Mutating a minibinder against a Succinimonas chaperone

A single tyrosine sits among the glutamates of a helix on the target, a type III secretion system chaperone from Succinimonas. The site also takes in a nearby strand and loops. The minibinder has 74 residues and presents two helices and a tail containing a short strand.

Target sequence: MLTLEKTNELLKAVGDQTLELDENNCCEIGLTDGDLIINVRFVPEDGRLLIAAVIGEIPDSSPMAALHLLGELMKANFMWDVTSGNTLSMADDTRIVLQSCYTDASEKPFSEFLLNYAESCEYLTAWYADLRNEVLQNFTEEEELNEDDVYVPDDDEEPEEYSLENAGADLKGQMLLA

Starting binder: SSEEIKARRAELFAQLRAYRAELKELWQQENPDRAAIAEVRAKIKSVMEQLKQLRQEAENPEDLLEDIYPANQN

Modelled complex:
Amino acid sequence: MLTLEKTNELLKAVGDQTLELDENNCCEIGLTDGDLIINVRFVPEDGRLLIAAVIGEIPDSSPMAALHLLGELMKANFMWDVTSGNTLSMADDTRIVLQSCYTDASEKPFSEFLLNYAESCEYLTAWYADLRNEVLQNFTEEEELNEDDVYVPDDDEEPEEYSLENAGADLKGQMLLA
Amino acid sequence: SSEEIKARRAELFAQLRAYRAELKELWQQENPDRAAIAEVRAKIKSVMEQLKQLRQEAENPEDLLEDIYPANQN
């Protein structure tokens, strides 16, 4: 389990001796000349570091686009391959966040962890911005042509019955092909 | 050298941000050129492969991270 003292040693080792946790056990790290801000929080109860950075925002202009984007974000988390072991999540608002965790059980040094995390952030920011633009373009075109034809499940319609066995079989097949 | 590797990484990130901006402009066209978009997507993938290569070539990965700064002061 990481301690407060060890955590400050890790931060100072990567951040020119000026980087340390504040009174709330938090630290904000800037990388390069870009806009990336990495948030770090030390959790003393668990002896771990929580890592988070904003990579985008869900649009509020089209509910169908937002639904589609949330679905794609869930798919991107599948087996953590696209996210390089990190997790895409939505904050209490519309911000999309890449989350991660670092402990003393981690096999990599903290510096290498941050390097990999920052690369994932830069890639996923570009990936999500591109996806968002594509989805907004597609649903804006569809809404202009077929605004009243958008399928919304009716309260009178019985949902199709889903079998967990069938969903599980498809999931297993996807995992084995990797 | 570690300074050369760090400078090369910074340039790769600048390229990635430039490609992101290019994709935004392409998507803002009245009829987006999907082939041009696919070409920029391939360039982004190439940048990510080069970043991976650079990380594997570095003798000390900590040298690549020397540009960390406190983003907020208490």

All structures and outcomes here come from computation, and no affinity has been measured. Each design mutates the incumbent, the best binder so far, and is compared with it.

Design 1. Q: What follows from P to K at position 70, in the binder's strand?

A: Predicted affinity is much lower. P70 rests against target T18 and L19, whereas the lysine variant cannot be placed reliably. Proline's compact ring may suit this patch and steady the tail in a way that a flexible, charged chain cannot.

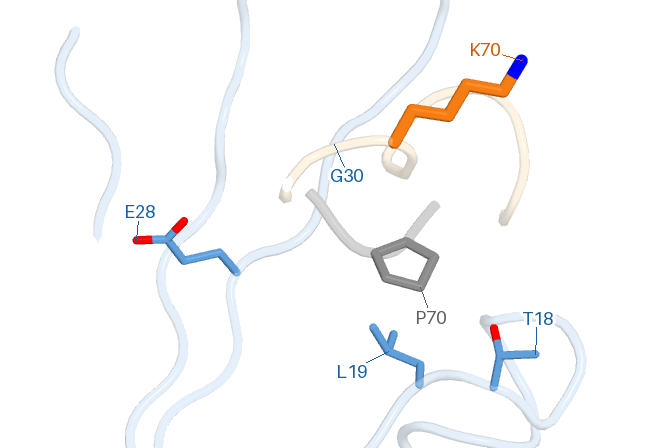
P to K at position 70, overlaid on the earlier pose near T18 and L19, with the old side chain gray, the new one orange and target residues blue. Each close-up shows one of several predicted models, with close polar atoms joined by dashes; only those that persist from model to model count as bonds in the text.

Design 2. Q: How does Y to F at position 69, also in the strand, fare?

A: Predicted binding is reduced. Y69 makes a backbone hydrogen bond with target G30. F69 lies against target L31 without that bond, and binder A71 loses contact with target I37. The mutation removes only a hydroxyl, so the backbone effect is presumably indirect, through a shift of the strand.

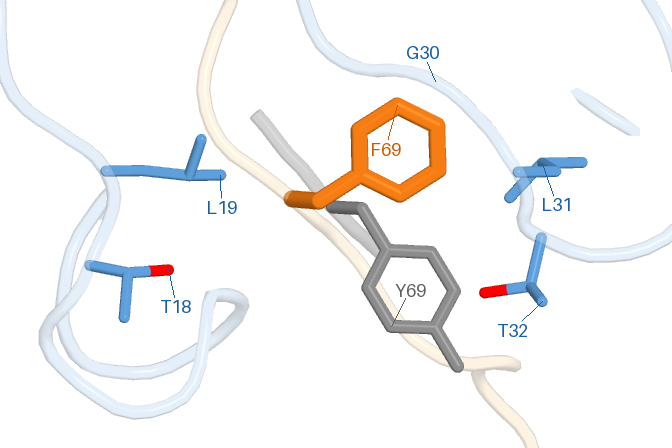
Y to F at position 69, with target G30, L31 and T32.

Design 3. Q: What about P to W at position 61 together with L to W at position 64, in the loop before the strand?

A: The pair is predicted to impair binding severely. P61 touches target E112 and L64 touches target L115, but the variant has no dependable pose. Two bulky rings may crowd the loop, though neither mutation can be blamed individually.

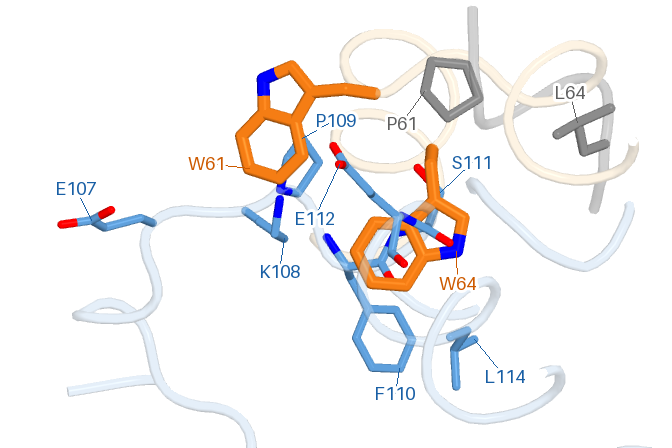
P to W at position 61 and L to W at position 64, overlaid on the earlier pose near target S111, E112 and L114.

Design 4. Q: What happens with I to P at position 68, in the strand?

A: Predicted affinity is far lower. I68 nestles among target V14, G15, I29 and L31, a largely hydrophobic patch. With proline, the binder's placement becomes uncertain. Proline lacks a backbone NH and restricts the chain's shape, so it probably disturbs both strand and packing.

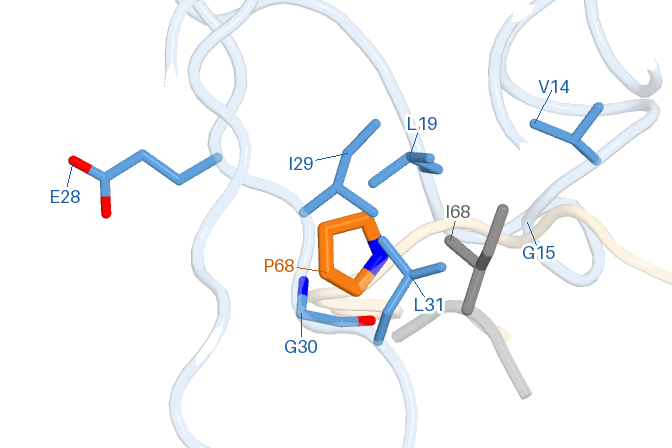
I to P at position 68, overlaid on the earlier pose by target V14, G15, I29 and L31.

Design 5. Q: What comes of R to Q at position 9 plus F to G at position 13, in the first helix?

A: Predicted binding is greatly reduced. R9 leans on target L115 and forms a salt bridge with E119, while F13 covers target E119 and E122. No trustworthy pose emerges for the variant. The lost charge, the lost ring and glycine's tendency to loosen helices could each contribute.

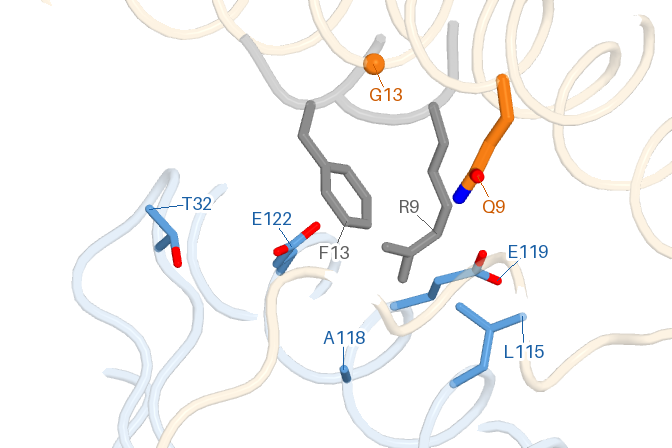
R to Q at position 9 and F to G at position 13, with target L115, E119 and E122.

Design 6. Q: What does N to R at position 72, near the binder's end, do?

A: Predicted binding is essentially unchanged, and the incumbent stays. N72 sits against target E28, which R72 only grazes. Opposite charges might be expected to pair, but no salt bridge appears, perhaps because the chain end is mobile.

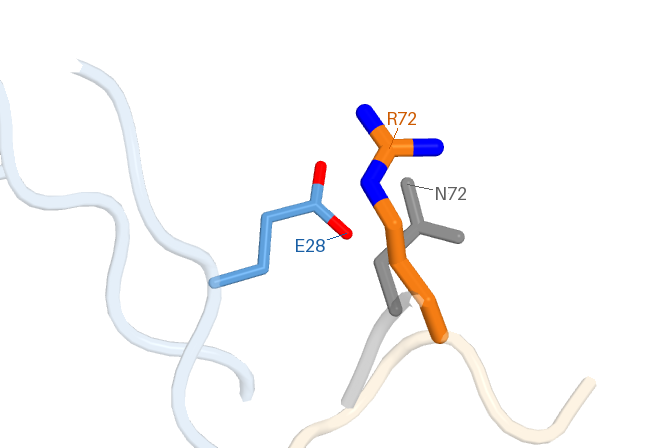
N to R at position 72, beside target E28.

Design 7. Q: How does L to R at position 51, in the second helix, turn out?

A: Predicted affinity is much lower. L51 only brushes target E119, and the arginine variant has no reliable pose. So slight a contact does not explain the loss. Binder R9 and R55 already pair with that glutamate, and a third arginine may crowd them.

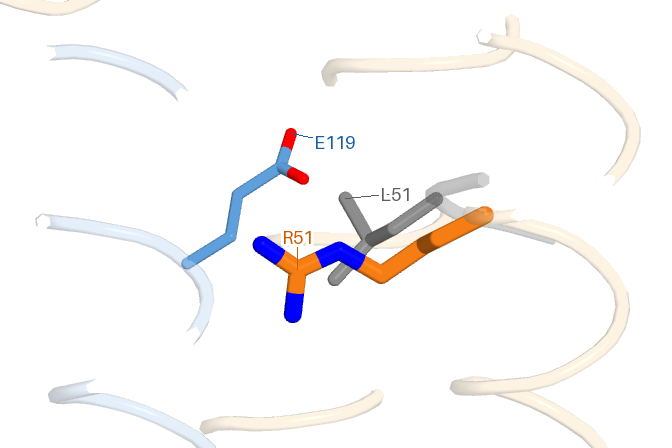
L to R at position 51, near target E119.

Design 8. Q: What is the effect of R to Q at position 41, in the same helix?

A: It is predicted to impair binding sharply. R41 forms salt bridges with target D130 and E134, and with glutamine the complex cannot be modelled with confidence. A shorter, neutral side chain probably cannot serve two carboxylates as arginine does.

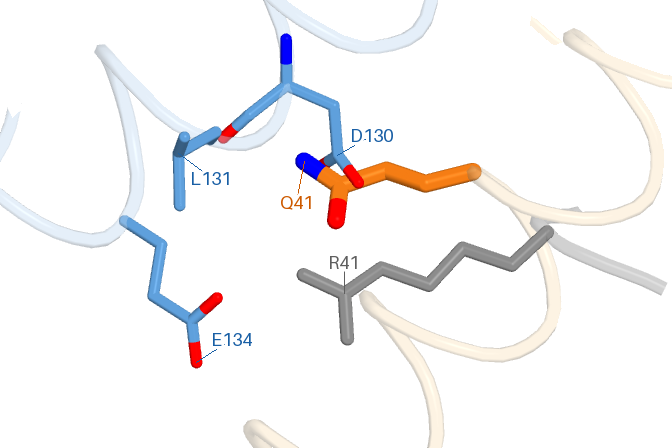
R to Q at position 41, overlaid on the earlier pose by target D130 and E134.

Design 9. Q: And W to Q at position 27, late in the first helix?

A: Predicted binding is heavily reduced. W27 hydrogen-bonds to target D130 and spreads across N133, E134 and Q137. The variant's pose is unresolved. Glutamine can also donate a hydrogen bond, which suggests that the ring's breadth and rigidity matter.

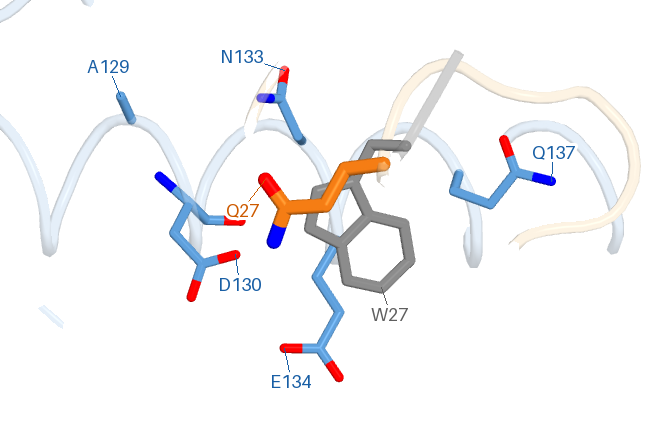
W to Q at position 27, overlaid on the earlier pose by target D130, N133, E134 and Q137.

Design 10. Q: Where does L to E at position 23, one turn earlier, lead?

A: Predicted affinity is far lower. L23 lies against target D130, while the glutamate variant finds no convincing placement. A negative charge here would likely repel that aspartate and compete with it for binder R41.

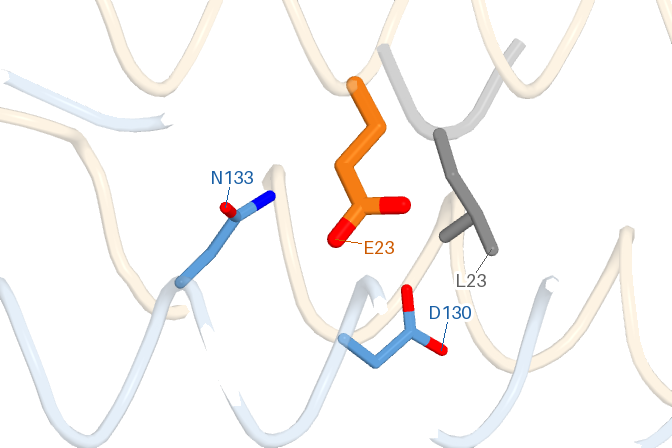
L to E at position 23, with target D130 and N133.

Design 11. Q: What results from L to A at position 16, in the first helix, with P to E at position 70, in the strand?

A: Together they are predicted to impair binding badly. L16 contacts target E122 and A126, and P70 contacts target T18 and L19. The variant yields no credible pose. Alanine may leave a gap, and a charge again replaces the proline, but the two effects cannot be separated.

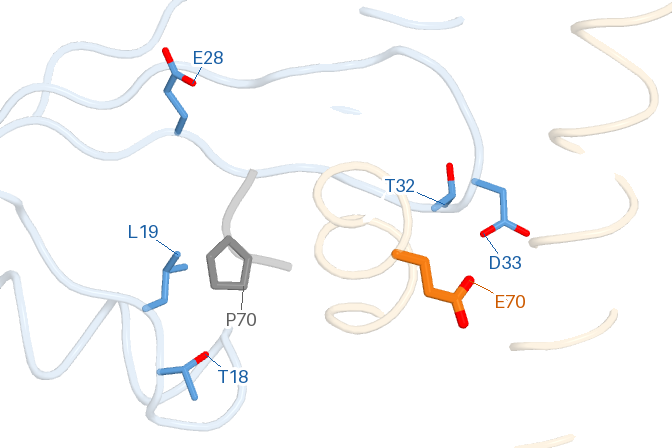
P to E at position 70, overlaid on the earlier pose near target T18 and L19.

Design 12. Q: What does M to F at position 48, in the second helix, bring?

A: Predicted affinity is higher, and this design becomes the incumbent. M48 touches target Y123, while F48 reaches both Y123 and E122. A flat ring plausibly fits better beside the tyrosine. The gain comes even though binder R9, F13 and L16 give up contacts with target L115, E119 and E122, respectively.

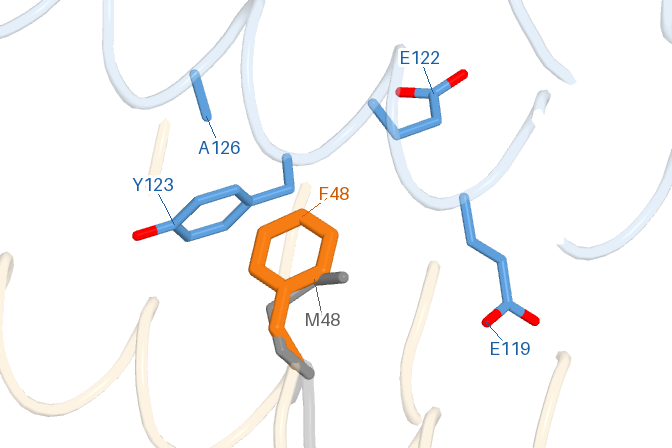
M to F at position 48, with target E122 and Y123.

Design 13. Q: What about A to K at position 10, in the first helix, alongside I to V at position 68, in the strand?

A: Predicted binding is improved, and both mutations enter the incumbent. A10 has no lasting target contact, whereas K10 just reaches target D33. I68 meets target V14, I29 and L31, of which V68 keeps only L31. Lysine may add attraction and valine favors strands, but the contacts do not explain the gain, and neither mutation is tested alone.

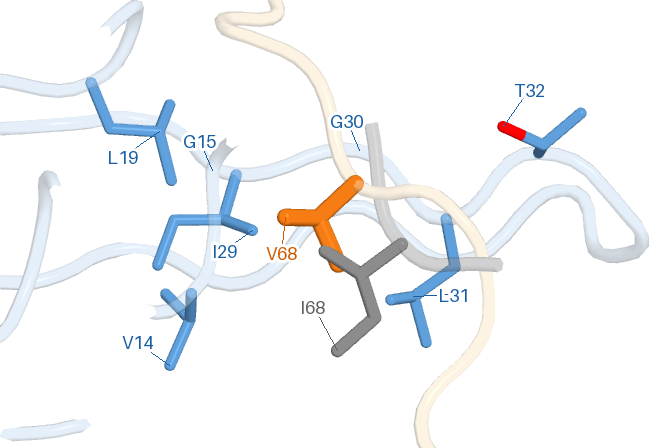
I to V at position 68, with target V14, I29 and L31.

Design 14. Q: What follows from E to A at position 39, in the second helix?

A: Predicted affinity is about the same, so the mutation is not kept. Neither side chain has a persistent contact with the target, and both suit a helix, which probably explains the indifference.

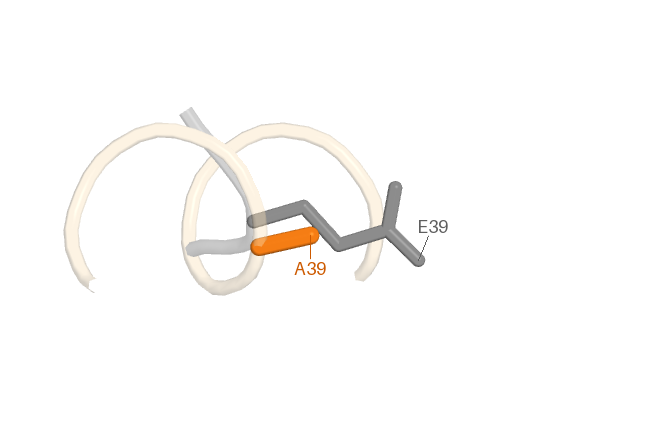
E to A at position 39, with no target residue close enough to draw.

Design 15. Q: How does Y to F at position 69 fare in the present incumbent?

A: Predicted binding is greatly reduced. Y69 lies along target G30, L31 and T32, with a backbone hydrogen bond to G30. F69 instead sits among target V14, I29, L31, I38, L114 and A118 and hydrogen-bonds through its backbone to T32. Binder E62 also loses a like-charge approach to target E112. The more hydrophobic ring seems to pull the tail out of alignment. As in design 2, the G30 pairing disappears, and the new contacts apparently do not compensate.

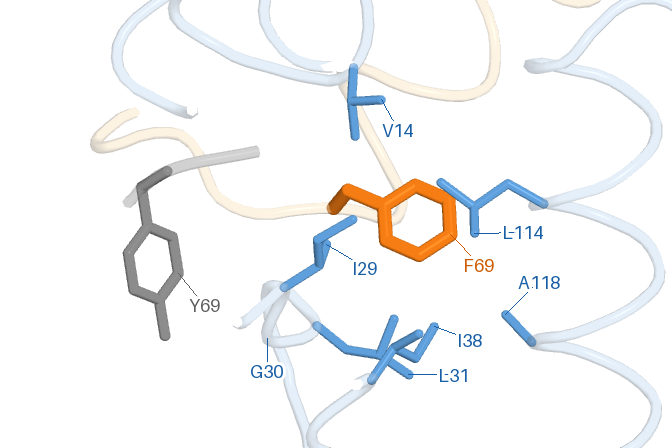
Y to F at position 69, with the old binder overlaid on the new pose among target V14, I29, G30, L31 and L114.

Design 16. Q: What happens with L to M at position 16, in the first helix?

A: The mutation is predicted to improve binding and joins the incumbent. L16 by now only skims target E122, whereas M16 settles against E122 and Y123, probably thanks to its longer, flexible chain. Binder R9 gains a salt bridge with target D33 and a hydrogen bond to the backbone of target L115. In exchange, binder F48, Y69 and P70 lose contacts with target E122, L31 and T18, respectively.

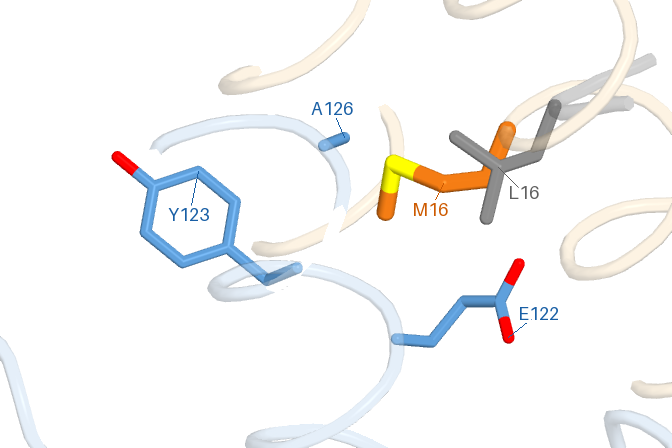
L to M at position 16, with target E122, Y123 and A126.

Design 17. Q: What is the result of F to L at position 48, in the second helix?

A: Predicted affinity is much lower. F48 spans target E119, S120 and Y123, but L48 touches only Y123, as methionine does in the starting binder. This suggests that the spot calls for a ring's breadth as well as hydrophobicity. Binder R9 loses its links to target D33 and the L115 backbone, and new bonds from binder K10 and R17 to D33 seem not to make up the difference.

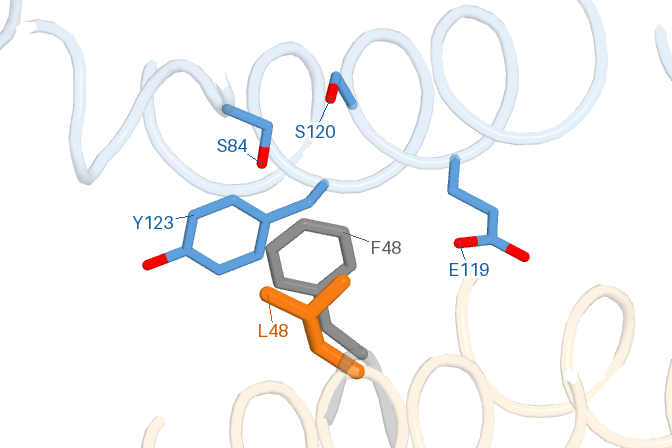
F to L at position 48, with target E119, S120 and Y123.

The best overall is design 16, with a confidently modelled interface and predicted affinity far higher than at the start. It carries A to K at position 10, L to M at position 16, M to F at position 48 and I to V at position 68.

Final binder: SSEEIKARRKELFAQMRAYRAELKELWQQENPDRAAIAEVRAKIKSVFEQLKQLRQEAENPEDLLEDVYPANQN

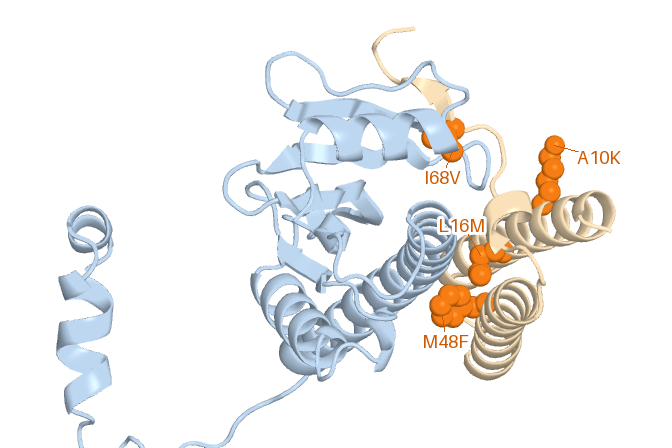
The final complex, with the target pale blue, the binder pale orange and side chains that differ from the start as orange spheres.

For this target, the predictions favor a binder that covers the acidic helical face with broad nonpolar side chains and well-placed arginines. Binder F48 and M16 meet target Y123, with F13 nearby over E119 and E122. Binder W27 and L23 sit by target D130, and R41 bridges D130 and E134. Binder R9, R17, R34 and R55 supply further salt bridges, although none is tested alone.

In the tail, the predictions favor backbone pairing with target E28, G30 and T32, with a branched hydrophobic residue at binder position 68, tyrosine at 69 and proline at 70. Binder positions 39 and 72 tolerate the mutations tried. The predictions argue against glutamate at 23, glutamine at 27 or 41, leucine at 48, arginine at 51, paired tryptophans at 61 and 64, proline at 68, phenylalanine at 69 and lysine at 70.